Shaping a nanobody against a bacterial Pleckstrin homology domain

The target is a bacterial Pleckstrin homology domain-containing protein from Thermoplasmata, and the sequence used here may be a single domain of it. The binder is a nanobody, whose binding loops are called CDR1, CDR2 and CDR3.

Target sequence: MGLTKKDLTVDDEGIIIDHSLVSLTLPYSEIEDAVLVDEESFKLGHVVSGEKTDRRYIGKYVNSAFGIYTMYAYADVPKFIVVTYGGGKTLVFNLPTVSATEKTAEKMGAVSE

Starting nanobody: QVQLQESGGGLVQAGGSLRLSCAASGRGSGPVVWGWFRQAPGKEREFVTAITNISDSTNYADSVKGRFTISRDNAKNTAYLQMNSLKPEDTAVYYCAGLRGKISSSESDYAYWGQGTQVTVSS

In silico complex, binder last:
Amino acid sequence: MGLTKKDLTVDDEGIIIDHSLVSLTLPYSEIEDAVLVDEESFKLGHVVSGEKTDRRYIGKYVNSAFGIYTMYAYADVPKFIVVTYGGGKTLVFNLPTVSATEKTAEKMGAVSE
Amino acid sequence: QVQLQESGGGLVQAGGSLRLSCAASGRGSGPVVWGWFRQAPGKEREFVTAITNISDSTNYADSVKGRFTISRDNAKNTAYLQMNSLKPEDTAVYYCAGLRGKISSSESDYAYWGQGTQVTVSS
């Protein structure tokens, strides 16, 4: 019996997000760069489509640094993994805790800022 | 760009042990797969072993299974090769390599390479 369906998976193949607002399958071979940032060095911008609540940031967002980008994050986790892929596209995500986000960044070979 | 640097090579008697290290440094994202390759004099470079950062999945060449162990420390951006029960035929230059993709035994899939470290096993 399946328990709770995971919407985000980071495994040996890459990153998979399977959510009603964001669907993305991203092999590591398509990832150009990954950077771990804290929330003070990162501007969310505005929601183009999706959700921006006290709990979750999910959808297409826009800011001056990235233009239109994909967001999949927990709003109360002040660490983010910024992924550049597919010729300059951007995914920003985190996991439910700071520790899980940091460990995932390490596994992905991400640079800390 | 990411640079790989091997250390720990040297001369050892047959039956002995050595531990190689490979550290990644520089700008840019590091590997998600670490590999070790070796090249003996007059031979082509061959696959030794590889490990992934995510699941700890490993792959070993048949000639080293049971004697060599690959490991890594994600926090230090470093991989290790523990070589036990060394034989004269293990004599080679050992190269650390990295890639951002699926684990592979093919050297053409690896984008990052160290300069190599000499391992010499005397009889």

Residues are numbered sequentially along each chain, without an antibody numbering scheme. The target site combines an acidic loop (Asp11, Asp12 and Glu13, following Val10), a helical Tyr28, the stretch from Ile31 to Ala34, and the end of a helix where Lys107 and Met108 lead into Gly109. All structures here are computed, and every statement about binding rests on a prediction for the interface rather than a measurement.

In the starting model, CDR1 meets target Tyr28, Asp33, Ala34 and the helix end. CDR2 spans target Asp12 and Lys107, while CDR3 reaches target Glu13, Ser29 and Met108. Each mutant is made from and compared with the reference, the best design so far, beginning with the starting nanobody. Mutations are always in the binder.

Ile54 to Asn with Arg100 to Ile gives a much poorer predicted binder. In the reference, Ile54 lies against target Val10, Asp11, Asp12, Tyr28 and Lys107, and Arg100 hydrogen-bonds to the backbone of target Ser29 and Met108. The mutant cannot be placed reliably. Lost nonpolar packing at 54 is a plausible cause, but either mutation could be responsible.

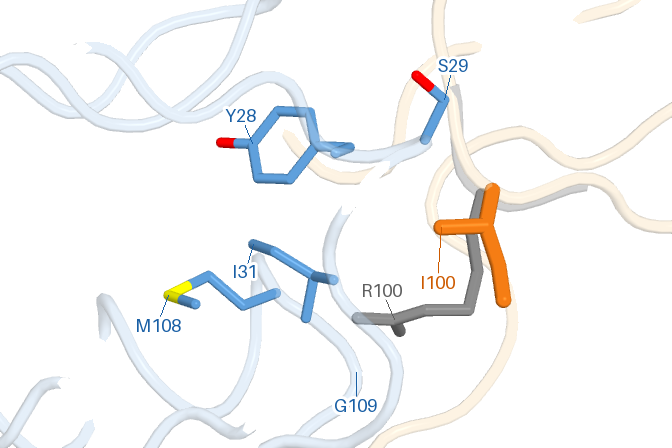
Arg100 to Ile overlaid on the reference pose near target Tyr28 and Met108, with the old side chain gray, the new one orange and target residues blue. Only one of the repeated predictions is pictured each time, with dashes for its possible hydrogen bonds; the text goes by what most predictions agree on, which may be fewer bonds.

Ser55 to Asp is predicted to be deleterious. The serine hydrogen-bonds to target Asp12 through both backbone and side chain. The mutant's pose is uncertain, but replacing a hydroxyl donor with a carboxylate probably sets like charges against each other.

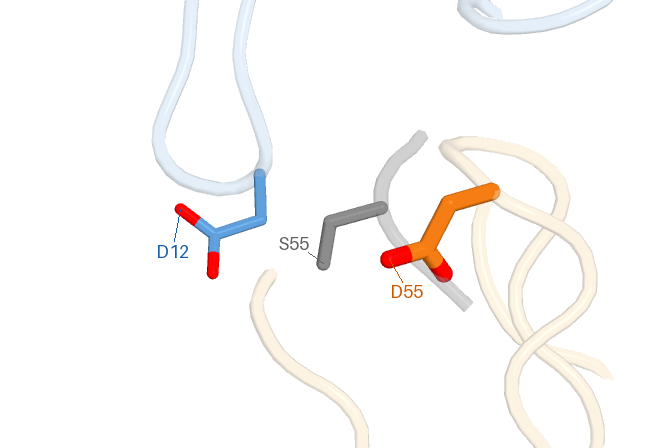
Ser55 to Asp beside target Asp12.

Thr52 to Asn with Arg100 to Phe scores far below the reference. Thr52 touches and hydrogen-bonds to target Asp12, a geometry that asparagine may not reproduce, and a phenylalanine side chain cannot donate a hydrogen bond to the backbone of target Met108. Without a dependable model of the complex, both explanations remain conjecture.

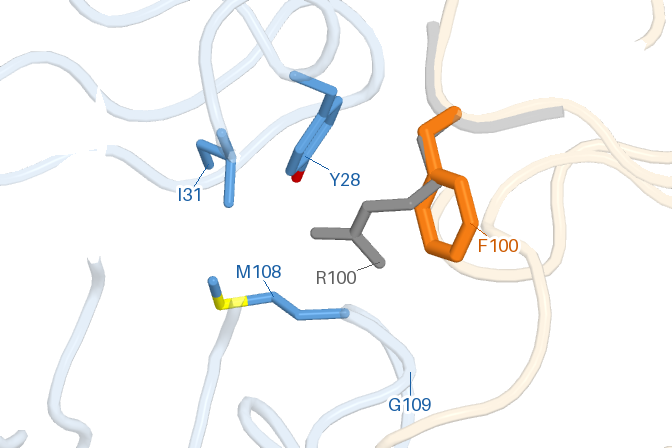
Arg100 to Phe overlaid on the reference pose near target Tyr28, Ile31 and Met108.

With Asn53 to Lys and Ser57 to Leu, predicted binding is greatly reduced. Asn53 normally rests on target Lys107 and bonds to its backbone, while Ser57 bonds to target Asp12. No clear pose emerges. The new lysine may be repelled by Lys107, and leucine has no hydroxyl to offer Asp12.

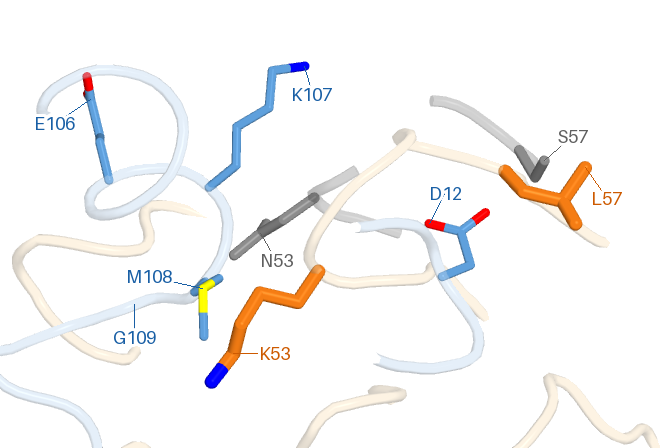
Asn53 to Lys and Ser57 to Leu, with target Asp12 and Lys107.

Ser29 to Arg with Ser55 to Arg is predicted to be strongly deleterious. Binder Ser29 hydrogen-bonds to target Asp33 and the Ala34 backbone, and Ser55 to target Asp12. Although both serines face acids, the arginine mutant finds no convincing placement. Opposite charge may be of little use when a long side chain replaces a short one at close range.

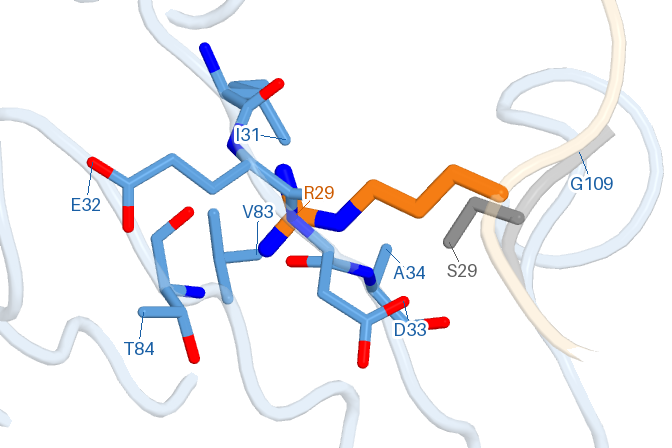
Ser29 to Arg overlaid on the reference pose near target Glu32, Asp33 and Ala34.

Thr52 to Ser with Arg100 to Tyr is a better predicted binder. Ser52 keeps the hydrogen bond to target Asp12, though not the packing. Tyr100 preserves the bonds to the backbone of target Ser29 and Met108 and also settles against target Tyr28, Ile31 and Met108. That packing may outweigh Ile54 losing touch with target Val10, but neither mutation is tested alone. Both enter the reference.

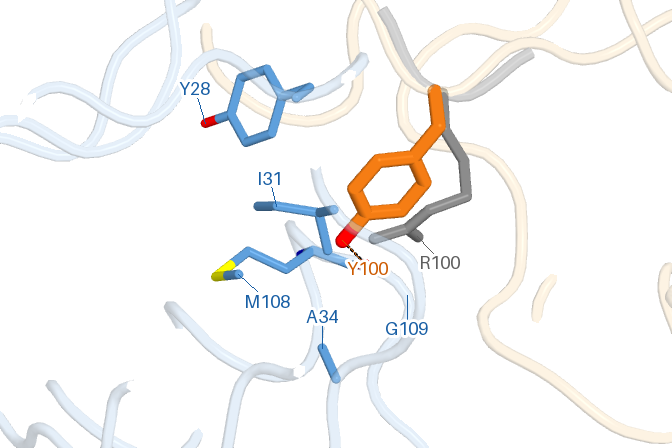
Arg100 to Tyr among target Tyr28, Ile31 and Met108.

Gly28 to Phe with Ser29 to Glu scores far below this new reference. Gly28 only grazes target Asp33 and Val111, while binder Ser29 bonds to Asp33 and Ala34. The new contacts cannot be assigned, but the ring may crowd the loop, and glutamate may be repelled by Asp33.

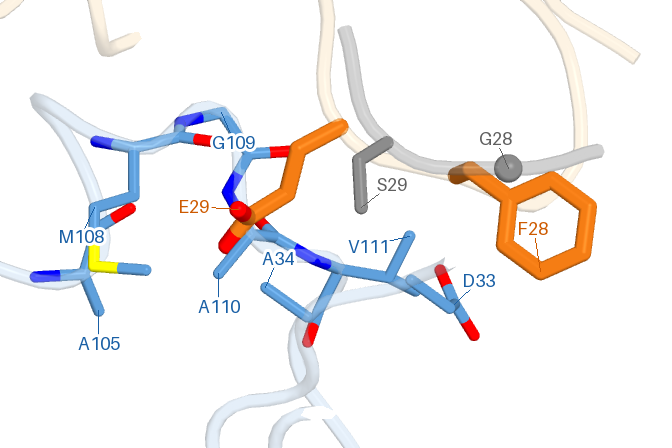
Gly28 to Phe and Ser29 to Glu overlaid on the reference pose near target Asp33, Ala34 and Val111.

With Ser29 to Asn and Tyr100 back to Arg, predicted binding is improved. Asn29 gives up serine's bonding to target Asp33, but lies against Asp33 and Ala34 and hydrogen-bonds to the backbone of target Ala34 and Gly109. Arg100 retains the bonds to the target backbone without tyrosine's packing. Bridging separate target segments through Asn29 is an attractive explanation, though the pair does not isolate it. Both mutations are kept, so the reference now differs from the start by Asn29 and Ser52.

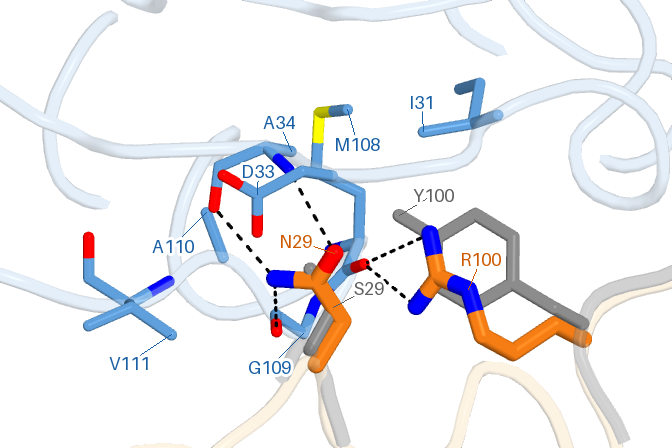
Ser29 to Asn and Tyr100 to Arg, with target Asp33, Ala34, Met108 and Gly109.

Gly28 to Asp with Ser52 to Gly gives a far poorer predicted binder, with no trustworthy pose. Glycine at 52 removes the hydroxyl that bonds to target Asp12. Gly28 merely brushes target Val111, so any cost there might come from altered loop shape or added negative charge.

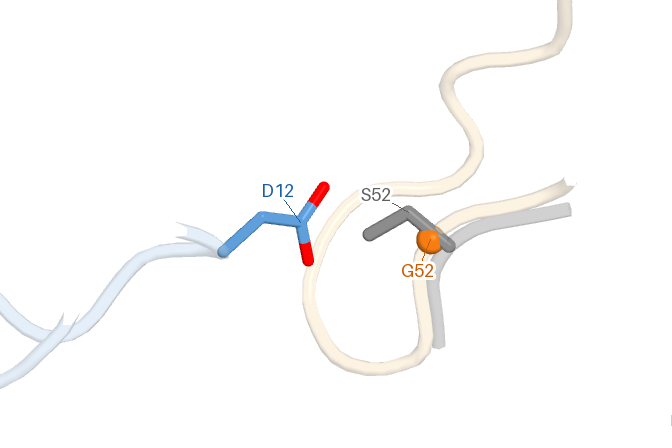
Ser52 to Gly beside target Asp12.

Asn53 to Ser sharply reduces predicted binding. The packing and backbone hydrogen bond with target Lys107 disappear, and the nanobody shifts, leaving Ser53 in faint contact with target Ala65. Ile54 stops resting on target Asp12, Ser55 loses its backbone bond to that residue, and Lys102 loses its packing against target Glu13. Asparagine's reach apparently helps hold the whole interface in register.

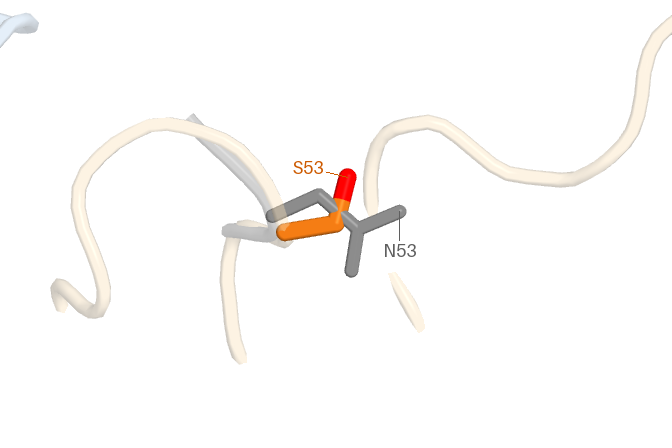
Asn53 to Ser, with the old binder overlaid on the new pose and no target residue near enough to draw.

Asn29 to Tyr with Gly101 to Leu is predicted to be highly deleterious. Tyrosine removes the amide linking target Ala34 and Gly109, and leucine adds bulk where glycine just reaches target Tyr28. Crowding at either place is possible, though the mutant's placement is too uncertain to show it.

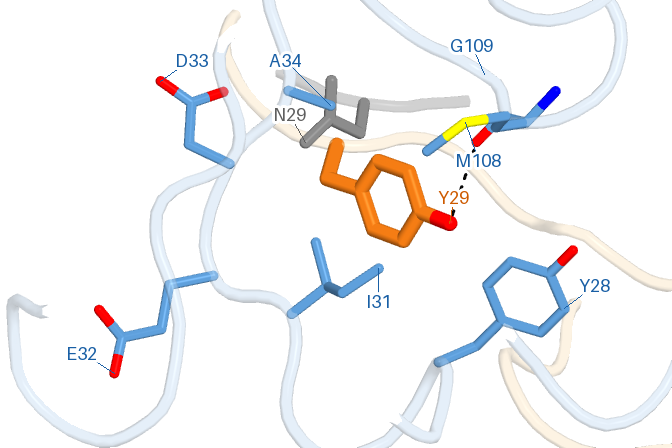
Asn29 to Tyr near target Asp33, Ala34 and Gly109.

Asn29 to Ser with Ser55 to Asp scores far below the reference and has no well-defined pose. It gives up the Asn29 bridge and again puts an acid beside target Asp12. Asp55 was already unfavorable alone in the starting design, so it probably contributes here.

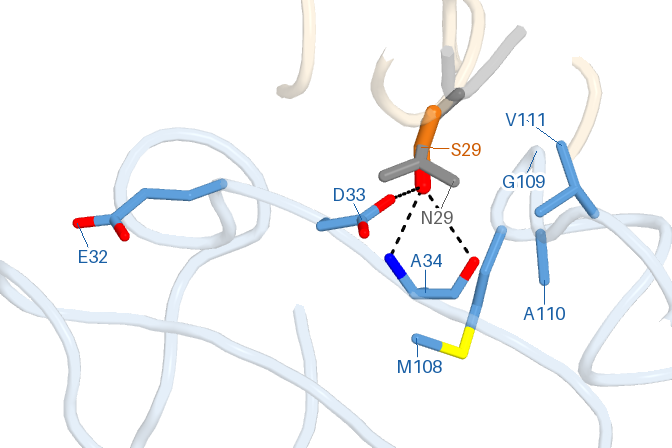
Asn29 to Ser near target Asp33, Ala34 and Gly109.

Val32 to Tyr makes a much poorer predicted binder. Valine nestles against target Tyr28 and Met108, whereas the tyrosine mutant cannot be positioned with confidence. This nonpolar patch seems to have room for a compact side chain at 32 but not for a large ring.

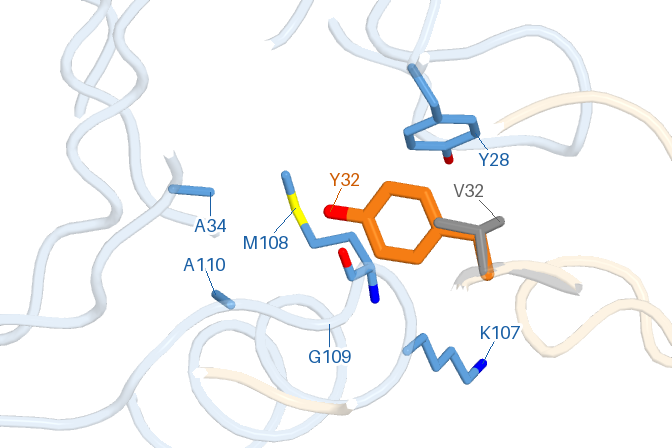
Val32 to Tyr overlaid on the reference pose near target Tyr28 and Met108.

With Gly101 to Ser, predicted binding is essentially unchanged. Glycine's marginal contact with target Tyr28 gives way to a serine with no consistent partner. A small side chain appears tolerable but adds nothing, and the reference keeps Gly101.

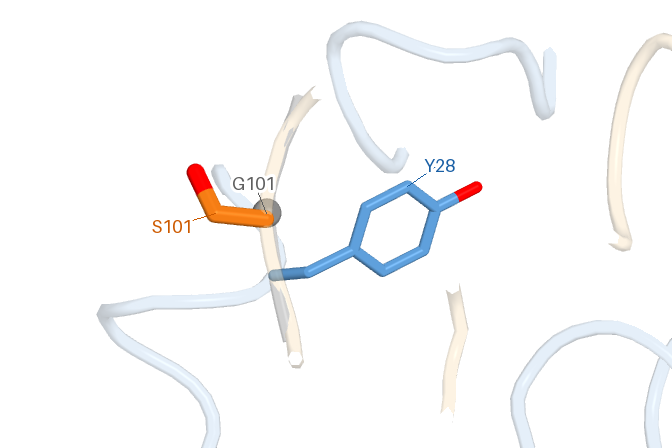
Gly101 to Ser beside target Tyr28.

Ile54 to Trp is predicted to be beneficial. Tryptophan maintains packing against target Asp11, Asp12 and Lys107, reaches Val10, and hydrogen-bonds to target Tyr28 and the Asp11 backbone. Binder Arg100 also gains packing against Tyr28. Meanwhile Ser52 and Ser55 lose their hydrogen bonds to target Asp12, so the broad ring with its polar NH seems to more than repay that loss. Trp54 joins the reference.

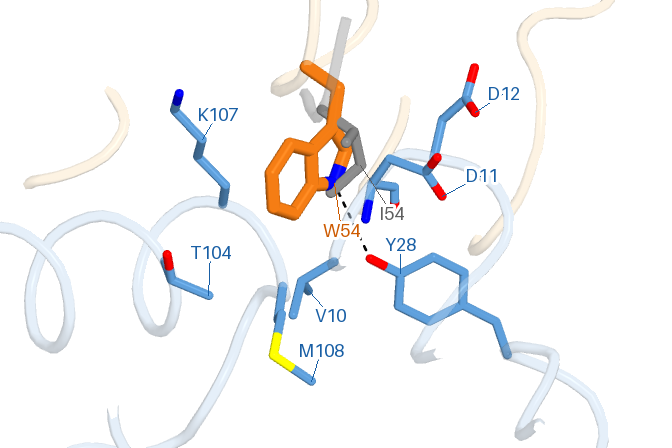
Ile54 to Trp among target Val10, Asp11, Asp12, Tyr28 and Lys107.

Asn29 to Leu scores below the reference. Leucine touches target Ile31, Asp33 and Ala34, and binder Lys102 gains a salt bridge to target Asp12, but the bonds to the backbone of Ala34 and Gly109 are gone. Since leucine and asparagine are similar in size, the comparison suggests that hydrogen bonding matters more here than extra packing.

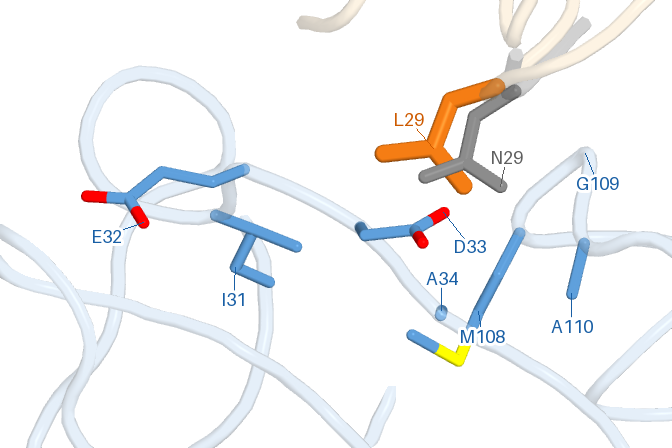
Asn29 to Leu near target Ile31, Asp33, Ala34 and Gly109.

Gly101 to Arg greatly reduces predicted binding. Glycine skims target Asp12 and Tyr28, arginine skims only Asp12, and binder Val32 gains packing against Asp12. These modest contact changes do not explain so large a loss.

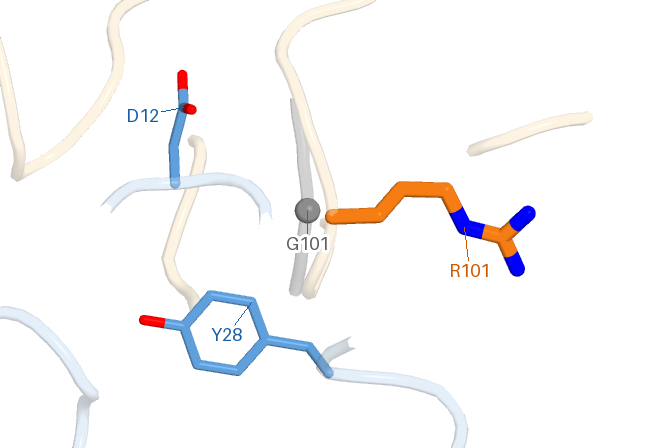
Gly101 to Arg with target Asp12 and Tyr28.

Gly28 to Asn with Ser52 to Asn is a far poorer predicted binder. In this reference, Gly28 has only slight contact with target Val111, and Ser52 with target Asp12, and the mutant's pose is unresolved. Lost contacts explain little, so these positions may need small residues to preserve loop shape.

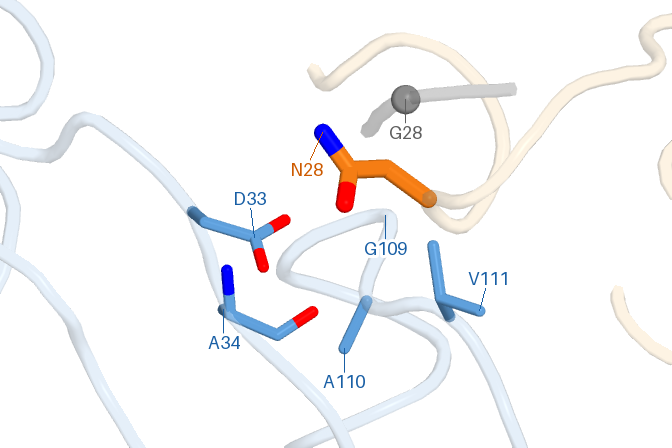
Gly28 to Asn overlaid on the reference pose near target Asp33 and Val111.

Asn29 to Leu with Trp34 to Thr is predicted to be strongly deleterious. Leu29 again trades hydrogen bonds for packing against target Ile31, and Trp54 gains contact with target Met108. Neither tryptophan nor threonine at binder position 34 consistently touches the target. Yet the loss exceeds that of Leu29 alone, suggesting that Trp34 supports the nanobody's own structure beneath the loops.

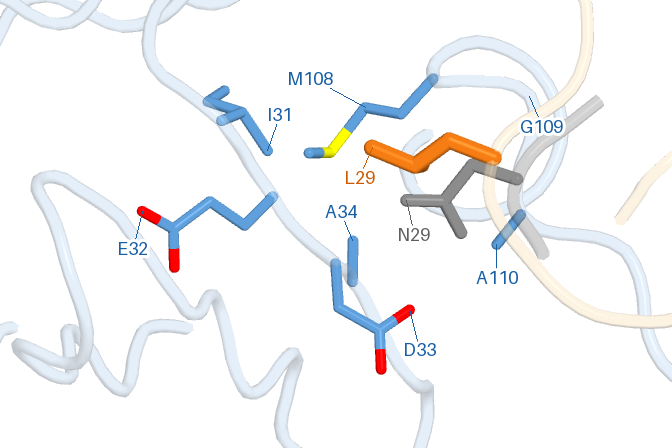
Asn29 to Leu with target Ile31, Asp33 and Ala34.

The best design overall carries Ser29 to Asn, Thr52 to Ser and Ile54 to Trp. It is a far better predicted binder than the starting nanobody, and its interface is modelled with confidence.

Final sequence: QVQLQESGGGLVQAGGSLRLSCAASGRGNGPVVWGWFRQAPGKEREFVTAISNWSDSTNYADSVKGRFTISRDNAKNTAYLQMNSLKPEDTAVYYCAGLRGKISSSESDYAYWGQGTQVTVSS

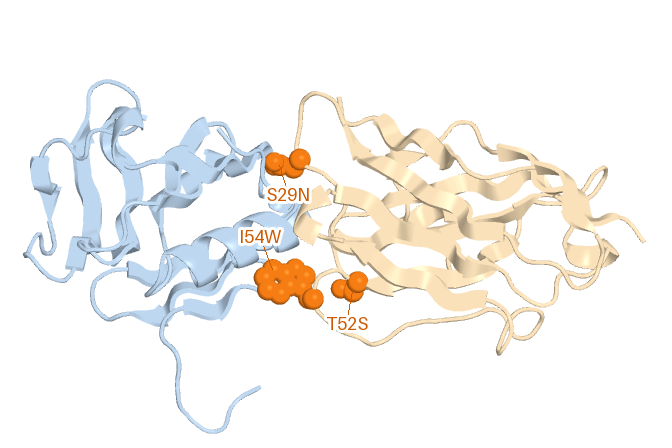
The whole final complex, with the target pale blue, the binder pale orange and side chains that differ from the start as orange spheres.

Against this target, the predictions favor hydrogen bonds to exposed backbone, supported by well-fitted packing. Binder position 29 does best with an asparagine bridging target Ala34 and Gly109, and position 53 with an asparagine reaching the Lys107 backbone. Position 54 rewards tryptophan, which both packs and hydrogen-bonds between the target's acidic loop and Tyr28, while position 32 prefers compact valine to tyrosine. Binder Gly30 bonds to target Gly109, Arg100 engages target Tyr28 and the Met108 backbone, and Lys102 forms a salt bridge with target Glu13. Tyrosine also appears workable at 100, while 30 and 102 remain untested.

The predictions disfavor an acid at binder position 55, serine at 53, leucine at 29 and arginine at 101, where glycine or serine is accepted. On the weaker evidence of paired mutations, they also favor keeping Gly28, Trp34 and a small hydroxyl side chain at 52. Although the site is acidic, simply adding positive charge is no dependable route to better predicted binding: each side chain has to suit the space and the hydrogen-bonding partners in front of it.